Client: My target is a PsbP C-terminal domain-containing protein from FCB group bacteria, and my design is a 66-residue minibinder.

Target: MRPGLRIALLLCSVIVLGCGEPEMGNLQGLGAITVRVPAAWKSEEPSSGMRKAQYLLAKQGEDKEDATLVVFYFGPSQGGSVKANLARWFGQFQQPDGRDSEAVAQVSSREVSGMPVTLVDVSGTYAPSAMGPMAPASSPRNGYRMLAAIVESPAGSYYFKLTGPEGTVDHWSDSFSHFVDSIKEKQTGG

Starting binder: QSRRRRRRFLRFFRRLRRRSRSRRERRIVDRAIRELQSDDGGGFSPEDLFELLSQNEELLEAFLRQ

Co-folded model of the target and the binder:
């Protein structure tokens, strides 16, 4: 065994290459915060004026639809409570066994770069527009998963909502975690 | 159908605007009206409007009672 074994040992010292971490792309500004976007995500033009950013995460396996990640920001004094936003998101999912989505969802909290982050993970039948008599009827989407984050920045809350077929969202779940963990408050003093 | 749905939403929010009691409610409703009137290719999103309304529980409840 020649010098190639020592080259392999040098590669083990490069922590960026090990352990299934996604390749991170460029820094993205989102107003008062920045984030590193995974290189494999495709940026899209936001489809409404209410979206700060929008990404397409390609479908996997036999799934028929891509996953999407949408970023919302409504201003420094406009966000509702974390509890109220969770309740709305849970209302968009139906469980096949009839349980409340809040009872089966995983909700956790942590801190990222000094900012409180609430993380949400729920699966089920996704019906985001089945609210009120004015809401358009849409076909429910069985076997969907949502990974979401509410980031409470000093400039107001940011809402990150990744939705798609469960298998596709599973594929992208590690990259979503790295995306959220990369969030930093933008420094104004330069 | 998109144009008919846009007009129904505009009528609702304009009615809601007339009944709004707080500056916060009026700002959210005005934001919704601006989005519905936007000339950016008819790209309004009902899901995004619901996300905006969920920032104020009283507005969301009023919409759901319709």
């Amino acid at each position: 065994m020649r010098p190639g074994l020592r080259i392999a040992l040098l590669l083990c010292s490069v922590i960026v290459l090990g352990c299934g971490e996604p390749e991170m792309g460029n820094l993205q500004g989102l107003g008062a915060i920045t984030v590193r976007v995974p290189a494999a995500w495709k940026s899209e033009e936001p489809s409404s004026g209410m979206r700060k950013a929008q990404y397409l995460l390609a479908k996997q396996g036999e799934d028929k639809e891509d996953a999407t990640l949408v970023v919302f920001y409504f201003g420094p004094s406009q966000g509702g409570s974390v509890k109220a936003n969770l309740a709305r998101w849970f209302g968009q999912f139906q469980q096949p066994d009839g349980r409340d989505s809040e009872a089966v969802a995983q909700v956790s909290s942590r801190e990222v770069s000094g900012m409180p982050v609430t993380l949400v993970d729920v699966s089920g039948t996704y019906a985001p527009s089945a609210m009120g008599p004015m809401a358009p009827a849409s076909s429910p989407r069985n076997g969907y998963r949502m990974l979401a984050a509410i980031v409470e920045s000093p400039a107001g809350s940011y809402y990150f909502k990744l939705t798609g077929p469960e298998g596709t969202v599973d594929h992208w779940s590690d990259s979503f975690s790295h995306f959220v963990d990369s969030i930093k408050e933008k420094q104004t003093g330069g | 159908q998109s144009r008919r749905r846009r007009r129904r939403f505009l009528r609702f929010f304009r009615r809601l605007r007339r009944r709004s009691r707080s500056r916060r409610e009026r700002r959210i409703v005005d934001r919704a009206i601006r989005e519905l009137q936007s000339d950016d290719g008819g790209g309004f999103s009902p899901e995004d409007l619901f996300e905006l309304l969920s920032q104020n529980e009283e507005l969301l409840e009023a919409f759901l009672r319709q």

Where do they meet?

Consultant: The target's site includes a loop from Glu45 to Arg51, aromatics such as Phe72, Phe74 and Tyr159, a helix bearing Arg88, and a loop around Met131 and Met134. All structures and binding effects here are computed and would need experimental confirmation.

Client: I'll compare each mutant with the template, meaning the best design so far. Do Phe9Tyr, Arg31Phe and Glu35Ala together make a better binder?

Consultant: No, a far worse one is predicted, with no reliable pose. The binder's Phe9 rests on the target's Met134, while Arg31 and Glu35 hydrogen-bond to the target's Gly49 backbone. The new side chains at 31 and 35 cannot make those bonds, but no mutation is isolated.

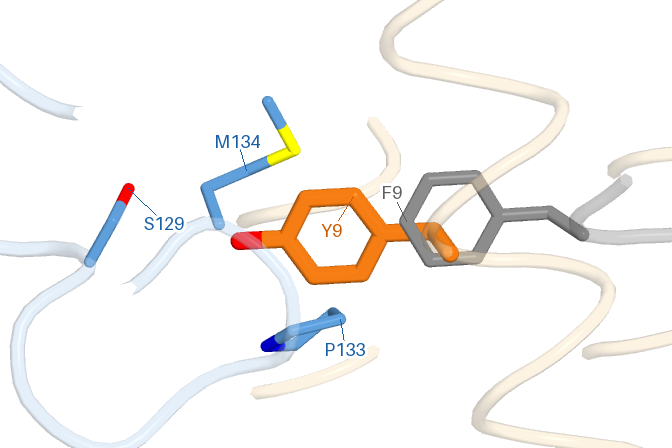
Phe9Tyr near the target's Pro133 and Met134, with the old side chain gray, the new one orange and target residues blue. Throughout, dashed lines are the polar contacts of just the one model drawn; the text goes by what most predictions agree on, which may be fewer bonds.

Client: Is Ile28Phe a gain-of-affinity mutation?

Consultant: No, predicted affinity falls sharply, and the pose becomes uncertain. Ile28, in the binder's second helix, only grazes the target's Gln78, so its contacts don't explain this.

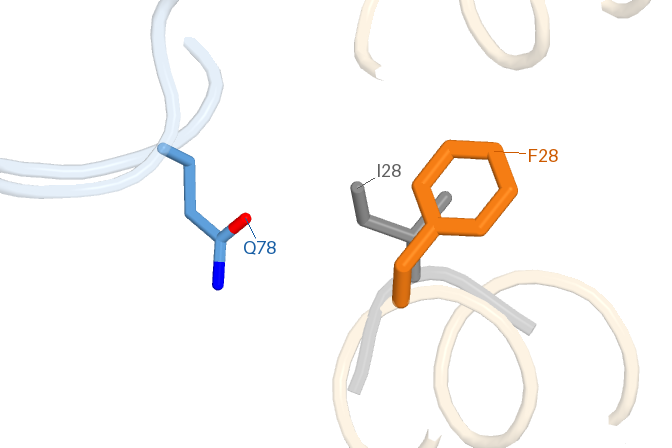
Ile28Phe, overlaid on the template's pose, near the target's Gln78.

Client: I'm deciding what to keep. Should Glu35Ile bind worse than the template?

Consultant: Yes, it is predicted to be worse, with no dependable pose. Glu35 lies against the target's Gly49 and Met50, and a branched side chain may fit poorly so near that loop.

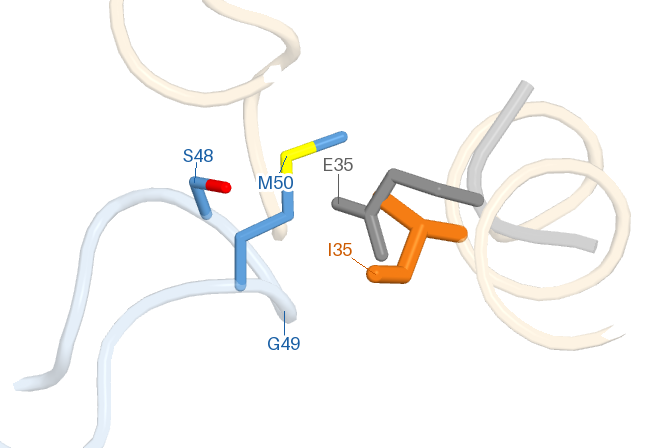
Glu35Ile beside the target's Gly49 and Met50.

Client: Does Arg24Lys weaken the interaction?

Consultant: No, the modelled interaction is essentially unaffected. Both side chains are positive and merely brush the target around Gln78. Arg24 stays.

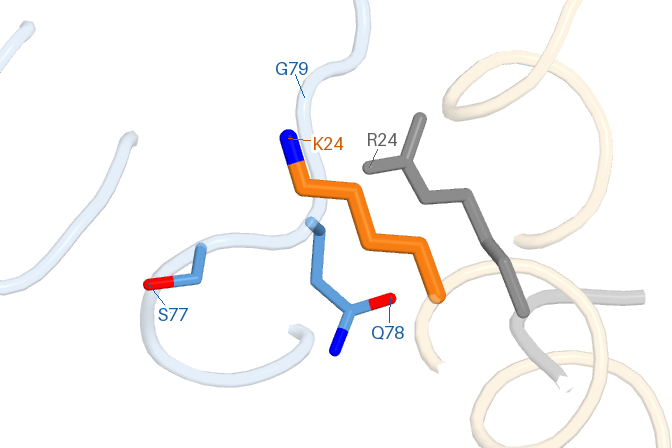
Arg24Lys near the target's Ser77 and Gln78.

Client: Suppose Phe12Leu, Glu35Tyr, Leu49Phe and Glu51Leu go in. What happens to binding?

Consultant: It is expected to weaken greatly, and no convincing pose emerges. Leucine cannot reproduce Glu51's salt bridge to the target's Arg88 or its hydrogen bond to Trp89. The other mutations alter contacts with the target's Met50 and Met134, so the blame may be shared.

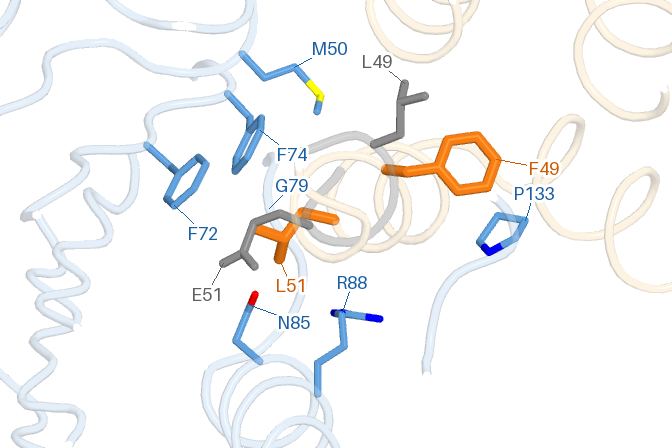
Glu51Leu and Leu49Phe with the target's Met50, Phe72, Phe74 and Arg88.

Client: Do Glu35Gly, Leu49Asp and Glu57Tyr improve the binder?

Consultant: No, it is predicted to be much worse, with no trustworthy pose. Glu35 and Leu49 both touch the target's Met50, and Glu57 touches its Ala84. Removing one side chain and charging another beside a greasy methionine could be costly.

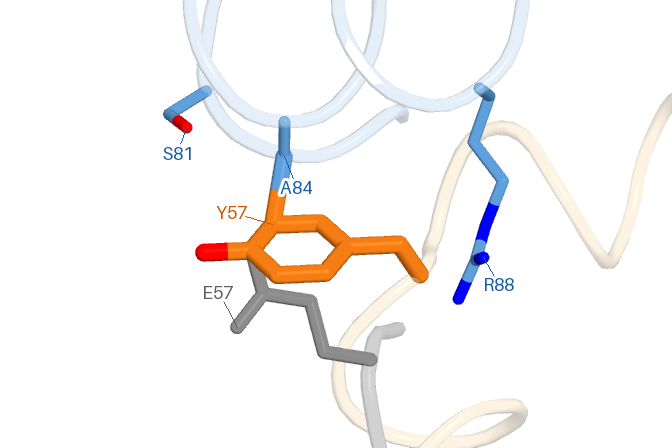
Glu57Tyr near the target's Ala84 and Arg88.

Client: Does Glu35Arg gain affinity?

Consultant: No, computed affinity drops steeply, and the pose is unresolved. Arginine reverses the charge and adds length beside the target's Gly49 and Met50. As with isoleucine, a poor fit is plausible.

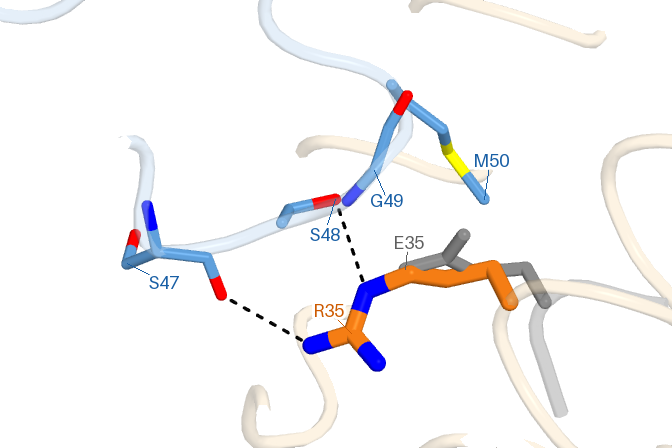
Glu35Arg beside the target's Ser48, Gly49 and Met50.

Client: Should the Asp40Lys, Gly43Asn and Leu64Glu mutant bind worse than the template?

Consultant: No, it is predicted to bind better, and becomes the template. Asp40, in a binder loop, has no steady contact, whereas Lys40 forms a salt bridge with the target's Glu45 and hydrogen-bonds to its Pro46 backbone. Asn43 adds a bond to the target's Ser47 backbone, and Glu64 keeps leucine's contact with Met131. The new polar contacts probably explain the gain.

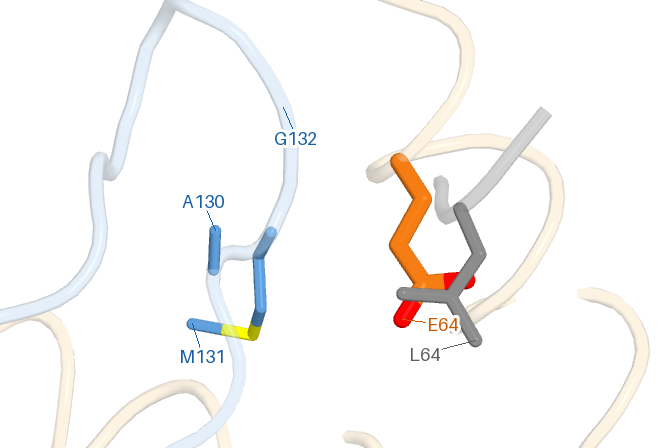
Leu64Glu beside the target's Met131.

Client: Do Arg31His, Glu35Lys and Ser54Gln weaken the interaction?

Consultant: Yes, greatly in the prediction, leaving no reliable pose. Arg31 now bonds to the target's Gly49 and Tyr73 backbones, which histidine may not reach. Lysine puts another long, positive side chain at 35, and glutamine adds bulk by the target's Arg88. Any could contribute.

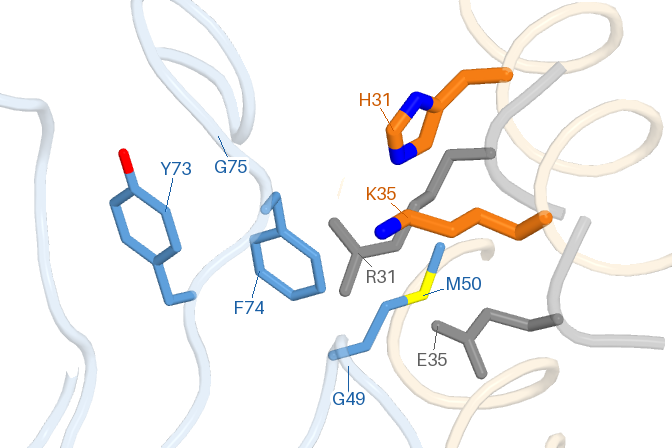
Arg31His and Glu35Lys near the target's Gly49, Met50 and Tyr73.

Client: What would Phe9Leu, Phe44Val and Phe50Thr do to binding?

Consultant: It is expected to improve, and all three carry forward. Leu9 loses steady contact with the target's Met134, while Val44 still touches Met50. Phe50 lies against the target's Arg88, Gln92 and Met131; Thr50 instead hydrogen-bonds to Arg88 through both side chain and backbone. A small polar residue may suit that spot, though its share is unknown.

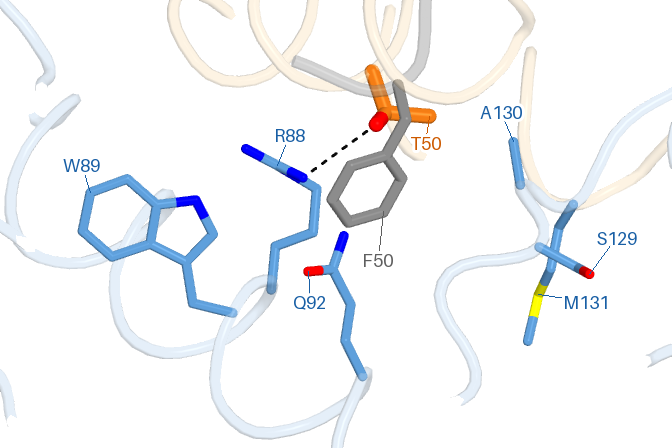
Phe50Thr near the target's Arg88, Gln92 and Met131.

Client: Do Arg5Tyr, Asn43Asp and Gln66Tyr make a better binder?

Consultant: No, a far worse one is predicted. Tyr5 gains contacts with the target's Met131 and Met134 through Pro136, and Tyr66 also reaches Met134. However, Asp43 loses the bond to the target's Ser47 backbone, perhaps because it lacks asparagine's hydrogen-bond donor. Added contact need not mean a better design.

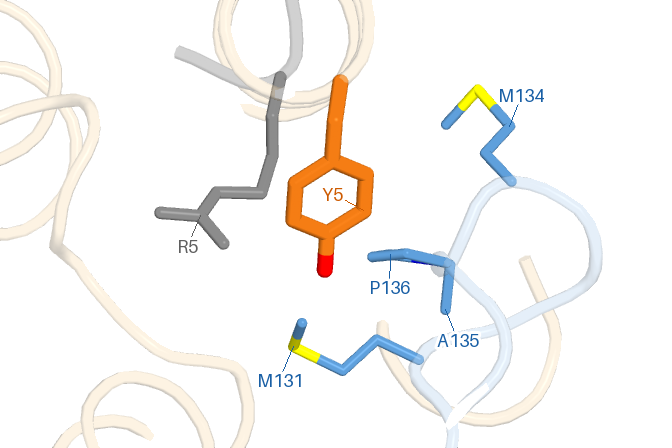
Arg5Tyr with the target's Met131, Met134, Ala135 and Pro136.

Client: Is Pro46Val a gain-of-affinity mutation?

Consultant: No, it reduces predicted affinity. This residue, at the start of the binder's third helix, trades the target's Ala130 for Ala135 and Pro136. The binder's Arg8, Asn43 and Phe63 lose some packing, while Phe12 and Asp48 gain contacts, so the cause is unclear.

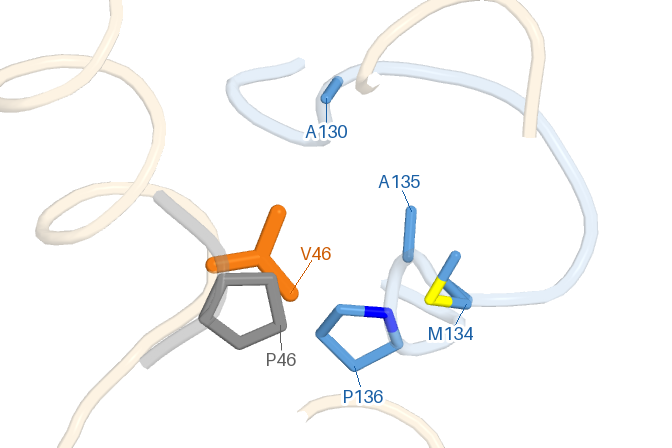
Pro46Val near the target's Ala130, Ala135 and Pro136.

Client: Should I expect Asn43His to bind worse than the template?

Consultant: Yes, far worse by prediction. Histidine loses the bond to the target's Ser47 backbone, and the binder's Thr50 loses one to Arg88. This lone mutation suggests that asparagine's amide has the right reach and geometry here.

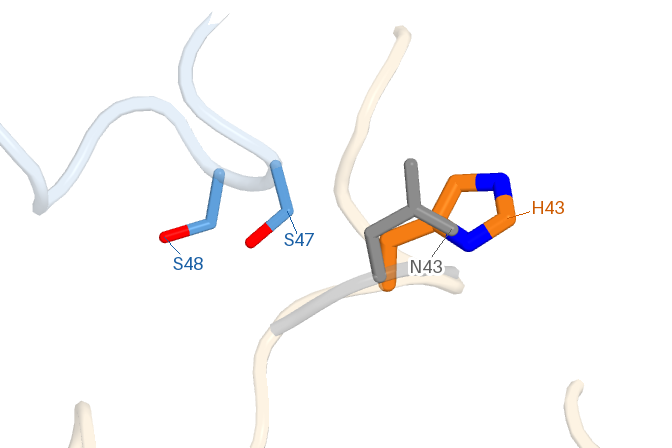
Asn43His beside the target's Ser47 and Ser48.

Client: Do Ser22Thr, Arg31Phe, Glu35Ala and Pro46Val weaken the interaction?

Consultant: No, the modelled interaction tightens, giving a new template. Phe31 exchanges a bond to the target's Gly49 for hydrophobic contact with Met50 and Phe74, and little Ala35 still touches Gly49 and Met50. Val46 meets the target's Ala135 and Pro136, and position 22 still has no steady contact. The binder's Gln55 gains bonds to Gly80 and Tyr159, although Thr50 loses its bonds to Arg88. Phe31 and Ala35 fare badly alongside Tyr9 in the starting design, and Val46 does poorly alone, so context evidently matters.

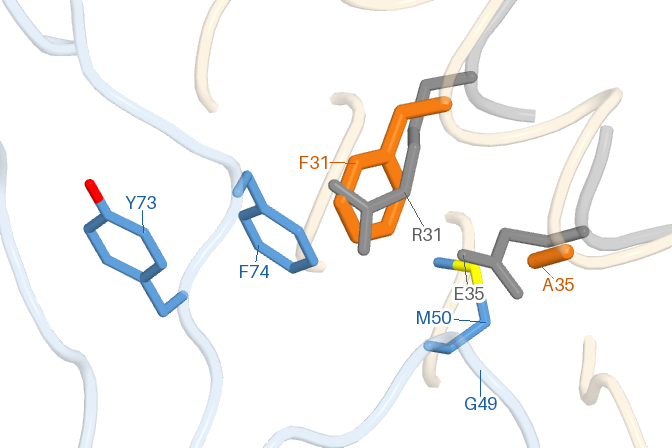
Arg31Phe and Glu35Ala with the target's Gly49, Met50 and Phe74.

Client: Suppose Phe31Ser, Glu47Phe and Gln55His are introduced. What happens?

Consultant: Binding is expected to weaken severely, with no credible pose. Serine removes the ring lying on the target's Met50 and Phe74. Phenylalanine cannot replace Glu47's links to the target's Tyr126 and Lys161, and histidine may miss Gln55's bonds to Gly80 and Tyr159. These effects can't be separated.

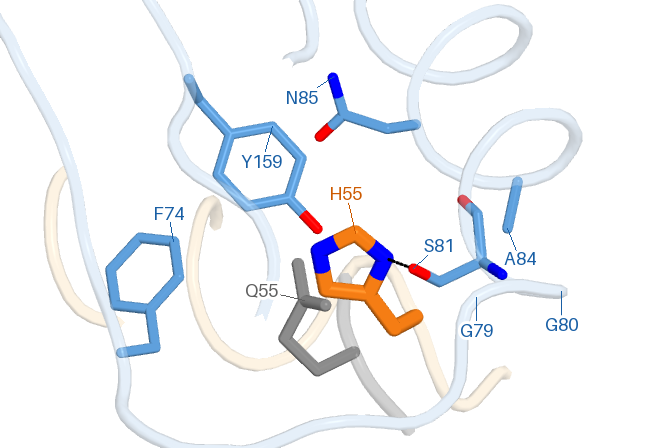
Gln55His near the target's Phe74, Gly80 and Tyr159.

Client: Does Ser54Gly make a better binder?

Consultant: Yes, it is predicted to, and it joins the template. Both residues barely reach the target's Arg88, but elsewhere the binder's Arg24 gains bonds to the Ser77 and Gly79 backbones, and Arg27 meets Gln78. Removing the side chain may let the binder settle differently.

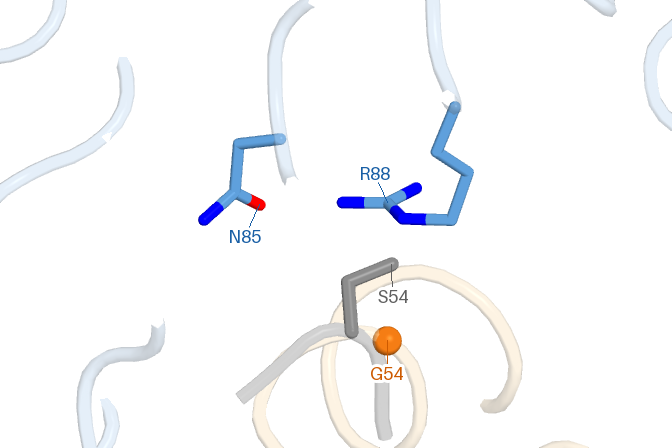
Ser54Gly near the target's Asn85 and Arg88.

Client: Does Val46Ile gain affinity?

Consultant: No, computed affinity is about unchanged. Both residues rest on the target's Ala135, and the extra carbon finds no new partner. Val46 stays.

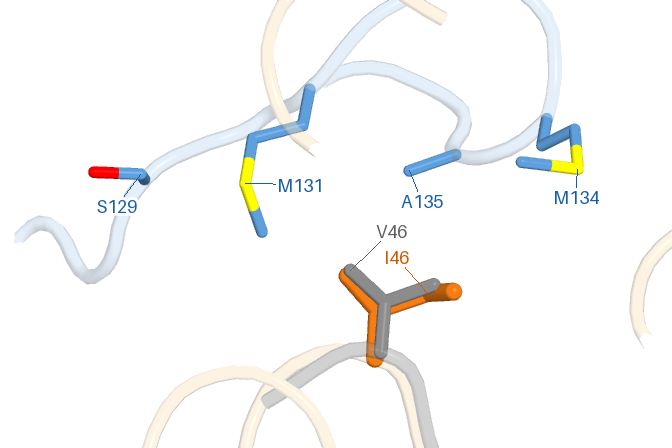
Val46Ile beside the target's Ala135.

Client: Should the Arg24Ser, Lys40Arg, Asn43Gly and Val46Ser mutant bind worse than the template?

Consultant: Yes, it is predicted to be worse. Arg40 keeps the salt bridge to the target's Glu45, and Ser46 still touches Ala135. But Ser24 loses the backbone bonds to the target's Ser77 through Gly79, and Gly43 loses the one to Ser47, which probably accounts for the decline.

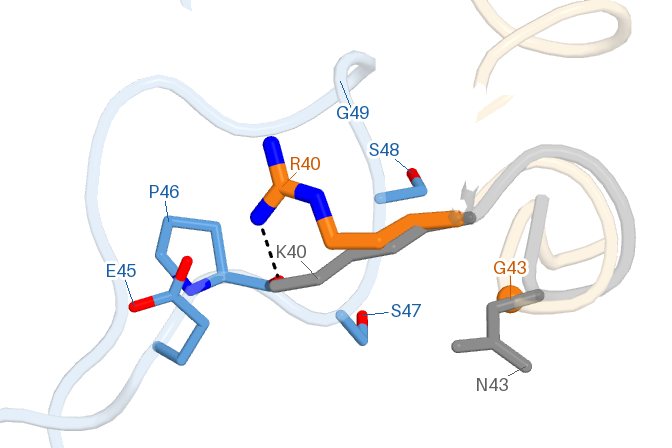
Lys40Arg and Asn43Gly with the target's Glu45, Pro46 and Ser47.

Client: Which design is best overall?

Consultant: The template carrying Ser54Gly, which has a confidently modelled interface and is predicted to bind far better than the start. It retains Phe9Leu, Ser22Thr, Arg31Phe, Glu35Ala, Asp40Lys, Gly43Asn, Phe44Val, Pro46Val, Phe50Thr, Ser54Gly and Leu64Glu.

Its sequence is: QSRRRRRRLLRFFRRLRRRSRTRRERRIVDFAIRALQSDKGGNVSVEDLTELLGQNEELLEAFERQ

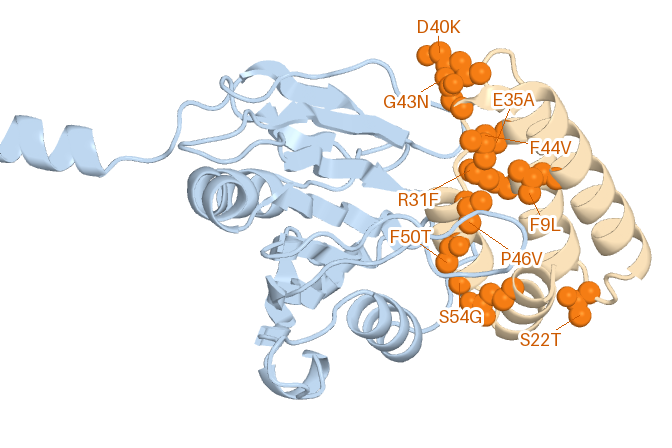
The whole final complex, with the target pale blue, the binder pale orange and side chains that differ from the start as orange spheres.

Client: What does this target want from a binder?

Consultant: The predictions favor hydrophobic cover for the target's Met50, supplied by the binder's Phe31, Ala35, Val44, Leu49 and Leu52, with Phe31 and Leu52 also reaching Phe74. Around it they favor matched charges: the binder's Lys40 for Glu45, Asp48 for Arg51, and Glu51 for Arg88 and Lys161. Hydrogen bonds complete the interface, from the binder's Asn43 to the Ser47 backbone, Arg24 to the backbone around Gln78, Glu47 to Tyr126, and Gln55 to Gly80, Asn85 and Tyr159. Much of this rests on modelled contacts or grouped mutations; single mutations most clearly support asparagine at 43 and glycine at 54.

In the binder, the predictions argue against phenylalanine at 28, isoleucine or arginine at 35, and giving up polar anchors such as Asn43, even when tyrosines add contact around the target's Met134.